User: What surface does this minibinder cover on the nucleoid-associated protein GX894_07260 from Bacillota?

Target: MQKALQQLGKMQARMEKVQEELAEKTVTATAGGGAVTVEISGTLEVKKVTLDPETLEDREMLEDLLQAAFNEAIRKAQELSAQEMAKVAGDLKIPGLPGGLF

Starting binder: ESLFEKELKKLSKKEKKFFDEASKELKKDGDIEEAFKKGGKKTKDKFTATEKFRLMLALILALAEGSDKEIRKKAEKLYKRLNKYYKKLAKNQ

The two are predicted to dock like this:
Amino acid sequence: MQKALQQLGKMQARMEKVQEELAEKTVTATAGGGAVTVEISGTLEVKKVTLDPETLEDREMLEDLLQAAFNEAIRKAQELSAQEMAKVAGDLKIPGLPGGLF
Amino acid sequence: ESLFEKELKKLSKKEKKFFDEASKELKKDGDIEEAFKKGGKKTKDKFTATEKFRLMLALILALAEGSDKEIRKKAEKLYKRLNKYYKKLAKNQ
Repeated sequence: MQKALQQLGKMQARMEKVQEELAEKTVTATAGGGAVTVEISGTLEVKKVTLDPETLEDREMLEDLLQAAFNEAIRKAQELSAQEMAKVAGDLKIPGLPGGLF
Repeated sequence: ESLFEKELKKLSKKEKKFFDEASKELKKDGDIEEAFKKGGKKTKDKFTATEKFRLMLALILALAEGSDKEIRKKAEKLYKRLNKYYKKLAKNQ
């Protein structure tokens, strides 16, 4: 099982690298046709919120759009995180199959 | 009931087919990458990112179950760290 120890160590190092990379990767979600834009990292740090000034005239609509934009941003970031963390098992491309395992 | 047995129960029929083939390769020399390759060649099914993650967790636990104390300890530590990400993914779907 010497190969198992080497594989586990390689996976741990890759996980650490992916965690570092996720802090730098971002996704963007919008609501209201771009009236609200949220940029969030793979580690769920909100990087930027942008509002169309016209949205400020309707507080209840703004609140709804913010909720929608944040929820979508979180969903996208968690998708990104899962996809990147799945690479921890190395390059799981399967010879002879389209797209491999991921 | 062990962690390994709990994780096996979560697998769908498609995932169990992949896991059964992959675990045969894993028993040879504990190579998780080769285990994934073997499972993929034999099953030819497509998996979502969540399914691939769950299969990775299951194979890590299979390695822990079939291994000595040193390998088991490292595999279980890695499983715990990765499972935190998997649980976050599963909660938001």

Expert: Mainly two helical stretches of the target, one around L8, M11 and M15, the other around A82, M85 and A89. All structures and outcomes here are computed by a structural model, so they are plausible but unverified.

User: What does the binder mutation L78E do?

Expert: It is predicted to diminish binding sharply. Leucine in the binder's fifth helix rests against target M11 and M15, while the glutamate candidate has no reliable placement. Burying a charge among methionines is probably costly.

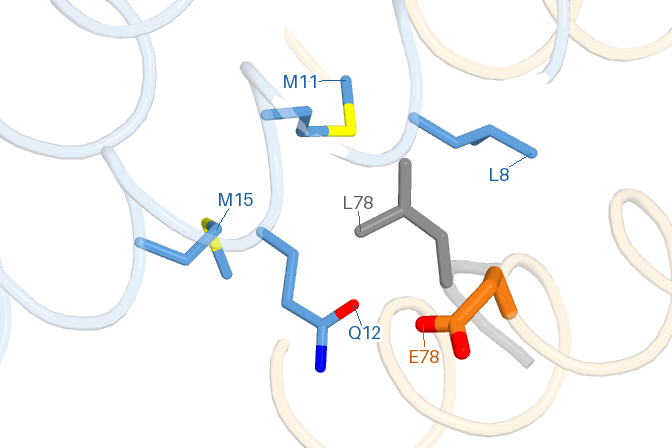
L78E near target L8, M11, Q12 and M15, with the old side chain gray, the new one orange and target residues blue. Dashes in these pictures mark polar contacts in a single prediction; some don't hold up in repeat predictions, and the text doesn't count them.

User: How about E33S+G40M+F47L+L63Q?

Expert: The modelled interface deteriorates, and the binder's position becomes uncertain. Originally, binder E33 forms salt bridges with target K10 and R14, and binder L63 meets target A4 and L8. Removing that charge or making the leucine polar could matter, but neither is separated from the other mutations.

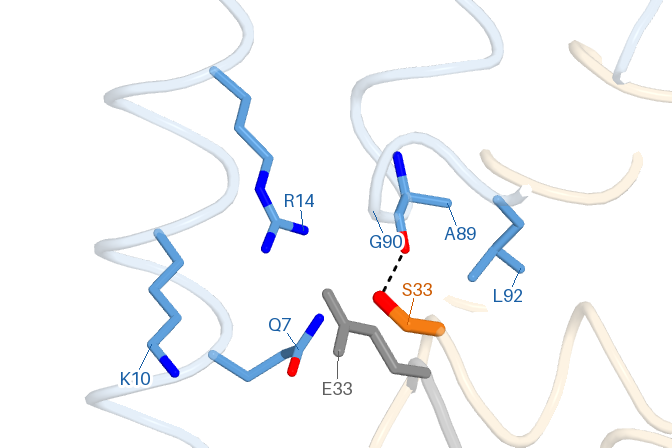
E33S with target Q7, K10, R14 and A89.

User: And L78F?

Expert: Predicted affinity is essentially unchanged. Phenylalanine keeps target M11 and M15 and adds Q12 and V88, while other contacts come and go. The site seems to tolerate a larger hydrophobic group, but the starting design remains the running best.

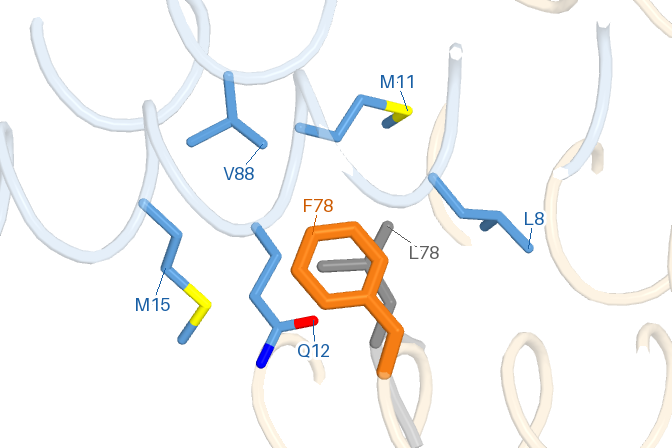
L78F among target M11, Q12, M15 and V88.

User: What happens with F53V?

Expert: This is predicted to boost binding, and it becomes the running best. In the binder's fourth helix, phenylalanine touches target M85, whereas valine touches both M85 and A86. Binder A49 also reaches target A82, and binder E33 reaches A89 and G90. The smaller side chain may let the helices settle closer.

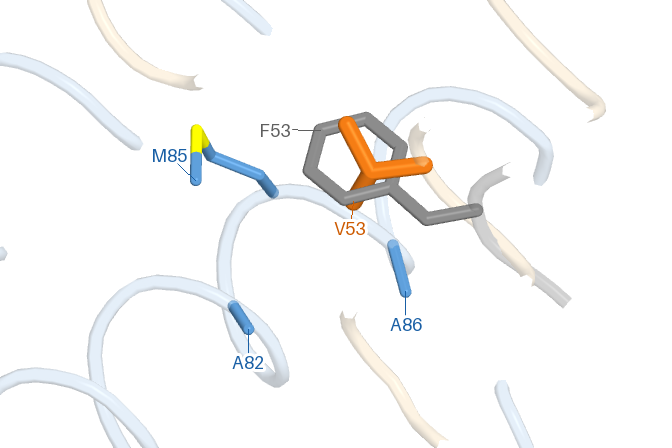
F53V beside target A82, M85 and A86.

User: With V53 in place, what about E33A?

Expert: The candidate is expected to be a weaker binder. Glutamate in the binder's third helix pairs with target R14 and lies against A89 and G90, while alanine only grazes L92. Both charge and reach probably count.

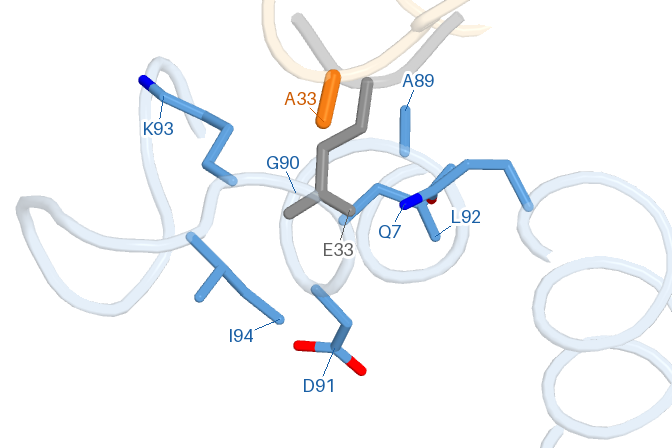
E33A near target A89, G90 and L92.

User: And D31S+E33L+D45Q+L82Q?

Expert: Predicted affinity decreases steeply, with no dependable binding arrangement. Binder D31 and D45 have little or no target contact beforehand. Likelier causes are losing the salt bridge to target R14 and putting polar glutamine where binder L82 meets target M15 and M85.

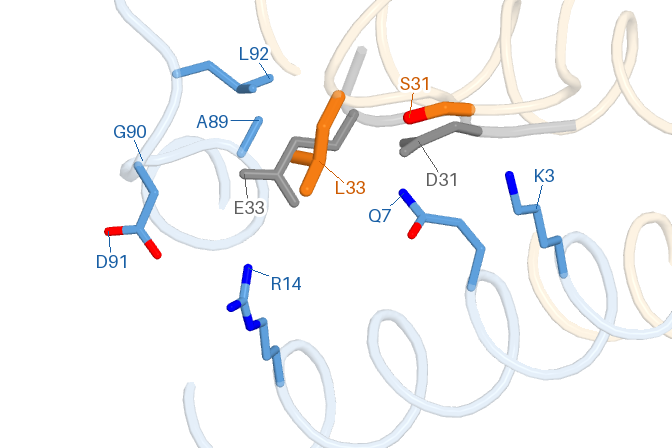
E33L and D31S near target K3, Q7, R14 and A89.

User: How does L78V fare?

Expert: The modelled interface deteriorates. In the running best, this leucine touches target M11. Valine touches L8, M11 and M15, but binder E33 loses its salt bridge to target R14. Since phenylalanine is tolerated in the starting design, valine may be too short to preserve the surrounding fit.

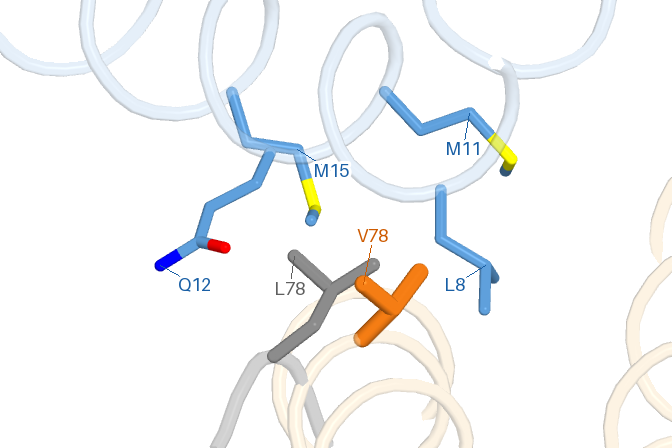
L78V among target L8, M11, Q12 and M15.

User: What about F18M+D29N+E33F+L78E?

Expert: A much weaker binder is expected, and the model cannot place it with confidence. Binder F18 has no lasting target contact, but D29 and E33 give up the charges that pair with target K3 and R14. L78E is also very unfavorable alone, so the other mutations cannot be judged.

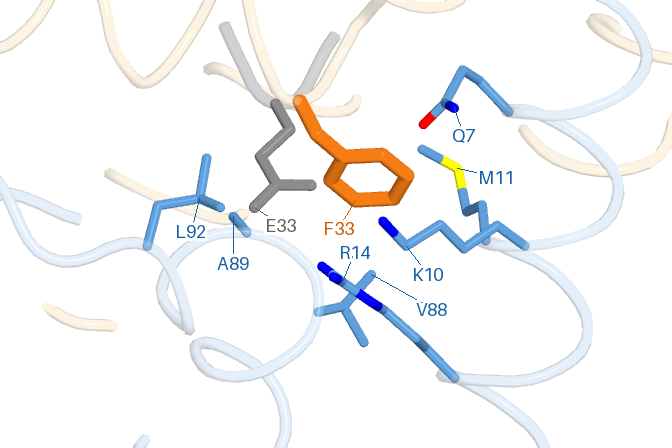
E33F near target K10, M11, R14 and A89.

User: And G30N+R81Y?

Expert: These are predicted to diminish binding greatly. Binder R81 forms a salt bridge with target E16 and a hydrogen bond with Q19. Tyrosine keeps the hydrogen bond and meets M15, but loses the bridge. Binder N30, in a loop, only brushes the target. The binder shifts and E33 leaves target R14, which could stem from the rigid ring or the lost glycine's flexibility.

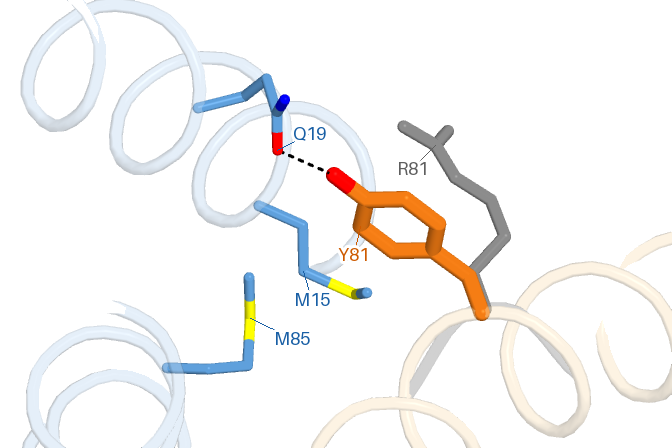
R81Y with target M15, Q19 and M85, the old binder overlaid on the new pose.

User: What does K74L do?

Expert: Predicted affinity decreases. Lysine and leucine both lie against target L8, and further along, binder L89 trades target M85 for S81. These contacts offer no clear explanation.

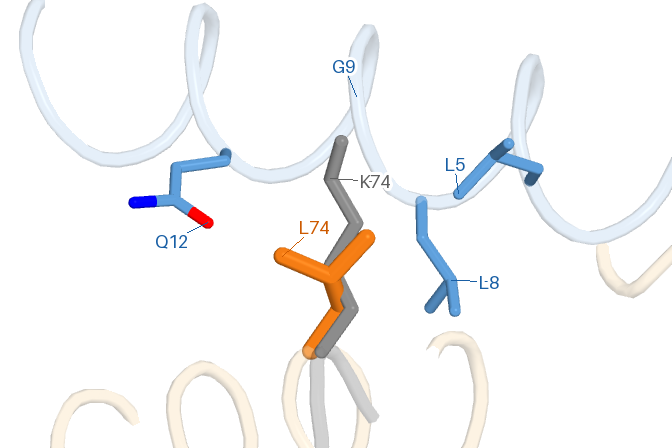
K74L near target L5, L8, G9 and Q12.

User: How about K77Q+L82R?

Expert: The modelled interface deteriorates severely, leaving no trustworthy placement. Binder K77 only skims target Q12, whereas binder L82 nestles against target M15 and M85. A charge between those methionines is the likelier problem, though it is not tested alone.

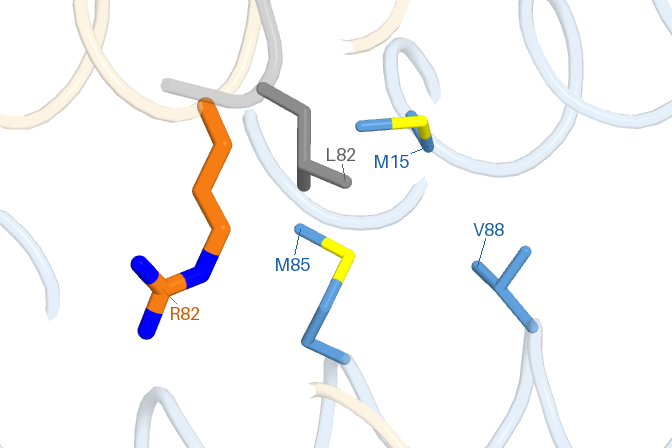
L82R beside target M15, M85 and V88.

User: And L63V?

Expert: It is expected to be a weaker binder. Leucine in the binder's fourth helix reaches target A4 and L8, which the shorter valine scarcely meets. Binder D29 also loses its salt bridge to target K3. Leucine's length appears useful here.

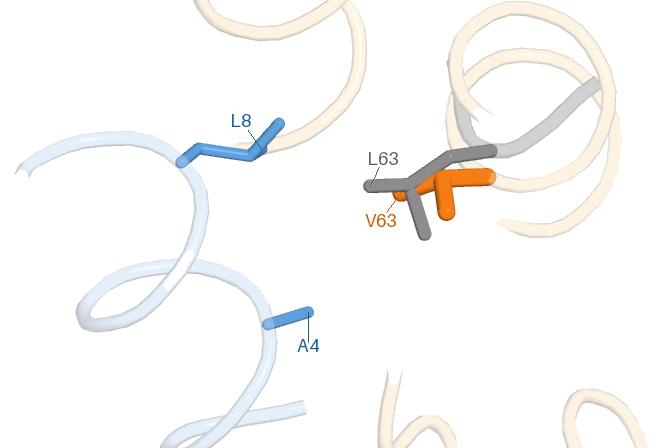
L63V facing target A4 and L8.

User: What about F36N+L63W?

Expert: Predicted affinity decreases markedly, and the binding arrangement is unresolved. Binder F36 ordinarily covers target A89, and L63 meets A4 and L8. Asparagine removes hydrophobic surface and tryptophan may crowd its site, so either could be responsible.

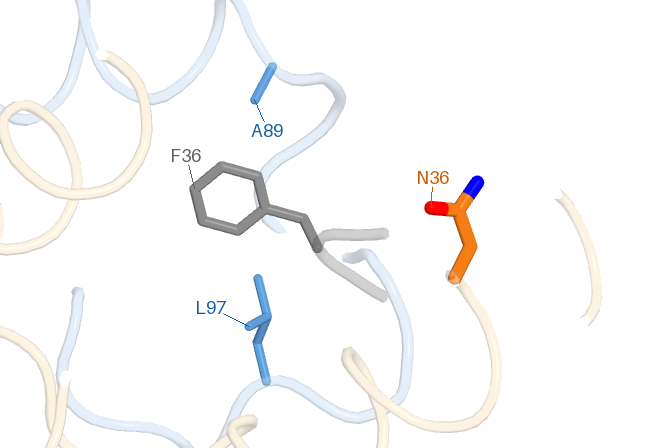
F36N near target A89 and L97, the variant overlaid on the earlier design's pose.

User: And D45A+A75L?

Expert: The pair is predicted to diminish binding substantially, with no convincing placement. Binder D45 makes no steady target contact, while binder A75 sits against target L8. Leucine may not fit there, although the loop mutation could contribute.

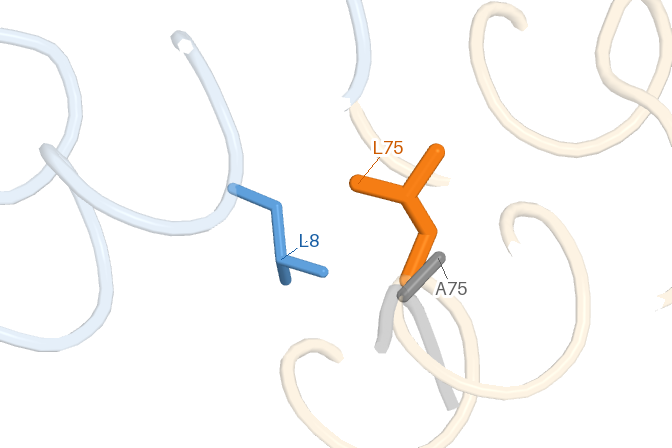
A75L facing target L8.

User: What happens with T48V?

Expert: The modelled interface deteriorates. Neither side chain in this binder loop holds a contact with the target, yet binder M56 loses target A86 and binder L89 loses M85. The effect may be indirect, perhaps through losing a hydroxyl just before the fourth helix.

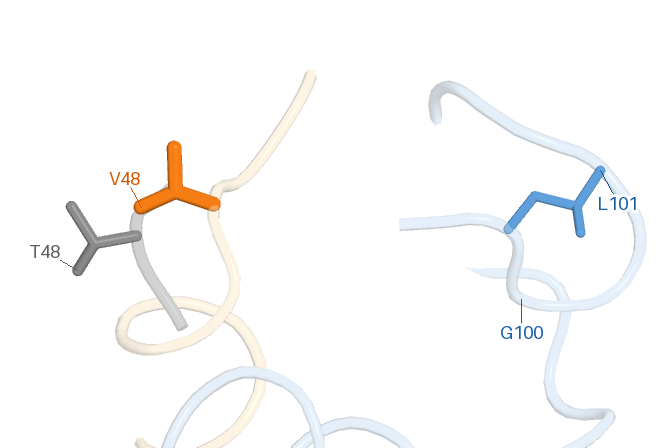
T48V with target G100 and L101.

User: How does L82I+L89I fare?

Expert: Predicted affinity increases, making this the running best. Binder I82 keeps target M15 but drops M85, and I89 retains leucine's contacts with target Q78, A82 and M85. Binder R81 now lies along target M15 and Q19. Different branching may refine the fit without sacrificing hydrophobicity, but neither mutation can be credited alone.

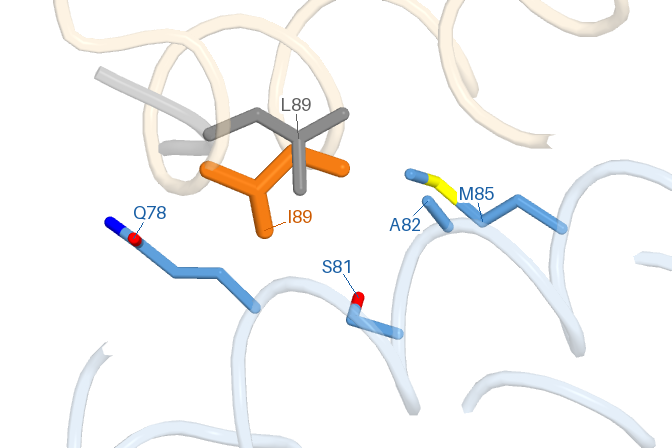
L89I beside target Q78, S81, A82 and M85.

User: On that background, what about I32V+E34D+F36M+R81M?

Expert: The modelled interface improves, and these mutations are carried forward. Binder V32 and M36 keep their predecessors' contacts with target M11 and A89, respectively, and position 34 still has no stable contact. Binder M81 retains target Q12 and M15 but gives up Q19 and the E16 salt bridge, so that bridge seems dispensable. Flexible methionines may suit this surface, though individual contributions are unknown.

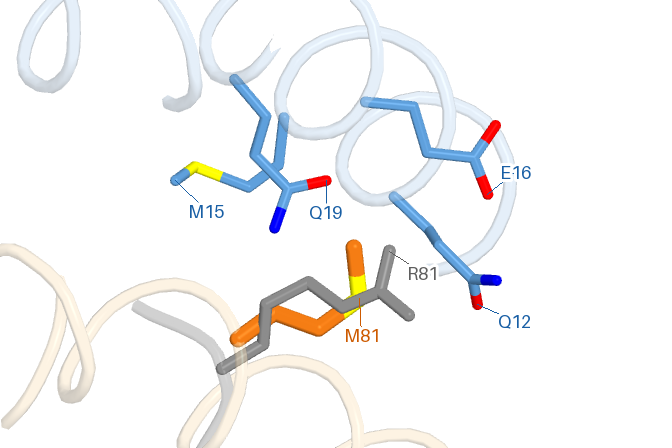
R81M near target Q12, M15, E16 and Q19.

User: Which design is best overall?

Expert: The one combining F53V, L82I+L89I and I32V+E34D+F36M+R81M. It is expected to be a much stronger binder than the start, and its interface is modelled with confidence.

Final binder: ESLFEKELKKLSKKEKKFFDEASKELKKDGDVEDAMKKGGKKTKDKFTATEKVRLMLALILALAEGSDKEIRKKAEKLYKMINKYYKKIAKNQ

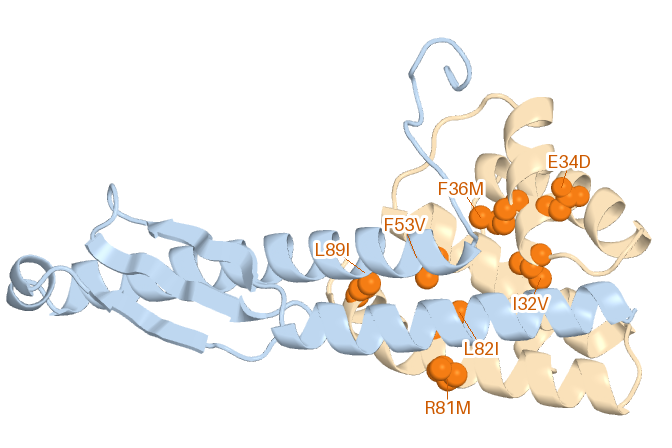
The final complex, with the target pale blue, the binder pale orange and side chains that differ from the start as orange spheres.

User: What does this target want from a binder?

Expert: The predictions favor well-fitted hydrophobic side chains against target L8, M11, M15 and M85. On the binder, that means leucine over valine at 63, leucine or phenylalanine at 78, and valine over phenylalanine at 53. The best design also has isoleucines at 82 and 89, methionines at 36 and 81, and a small alanine at 75, though these are supported only by combined mutations.

At the edge, the predictions favor binder E33 pairing with target R14, and the best design keeps binder D29 paired with target K3. They also favor leaving binder T48 and K74 alone. They argue against a charge at binder 78 and, less directly, against polar or charged groups at 82 and extra bulk at 63 or 75.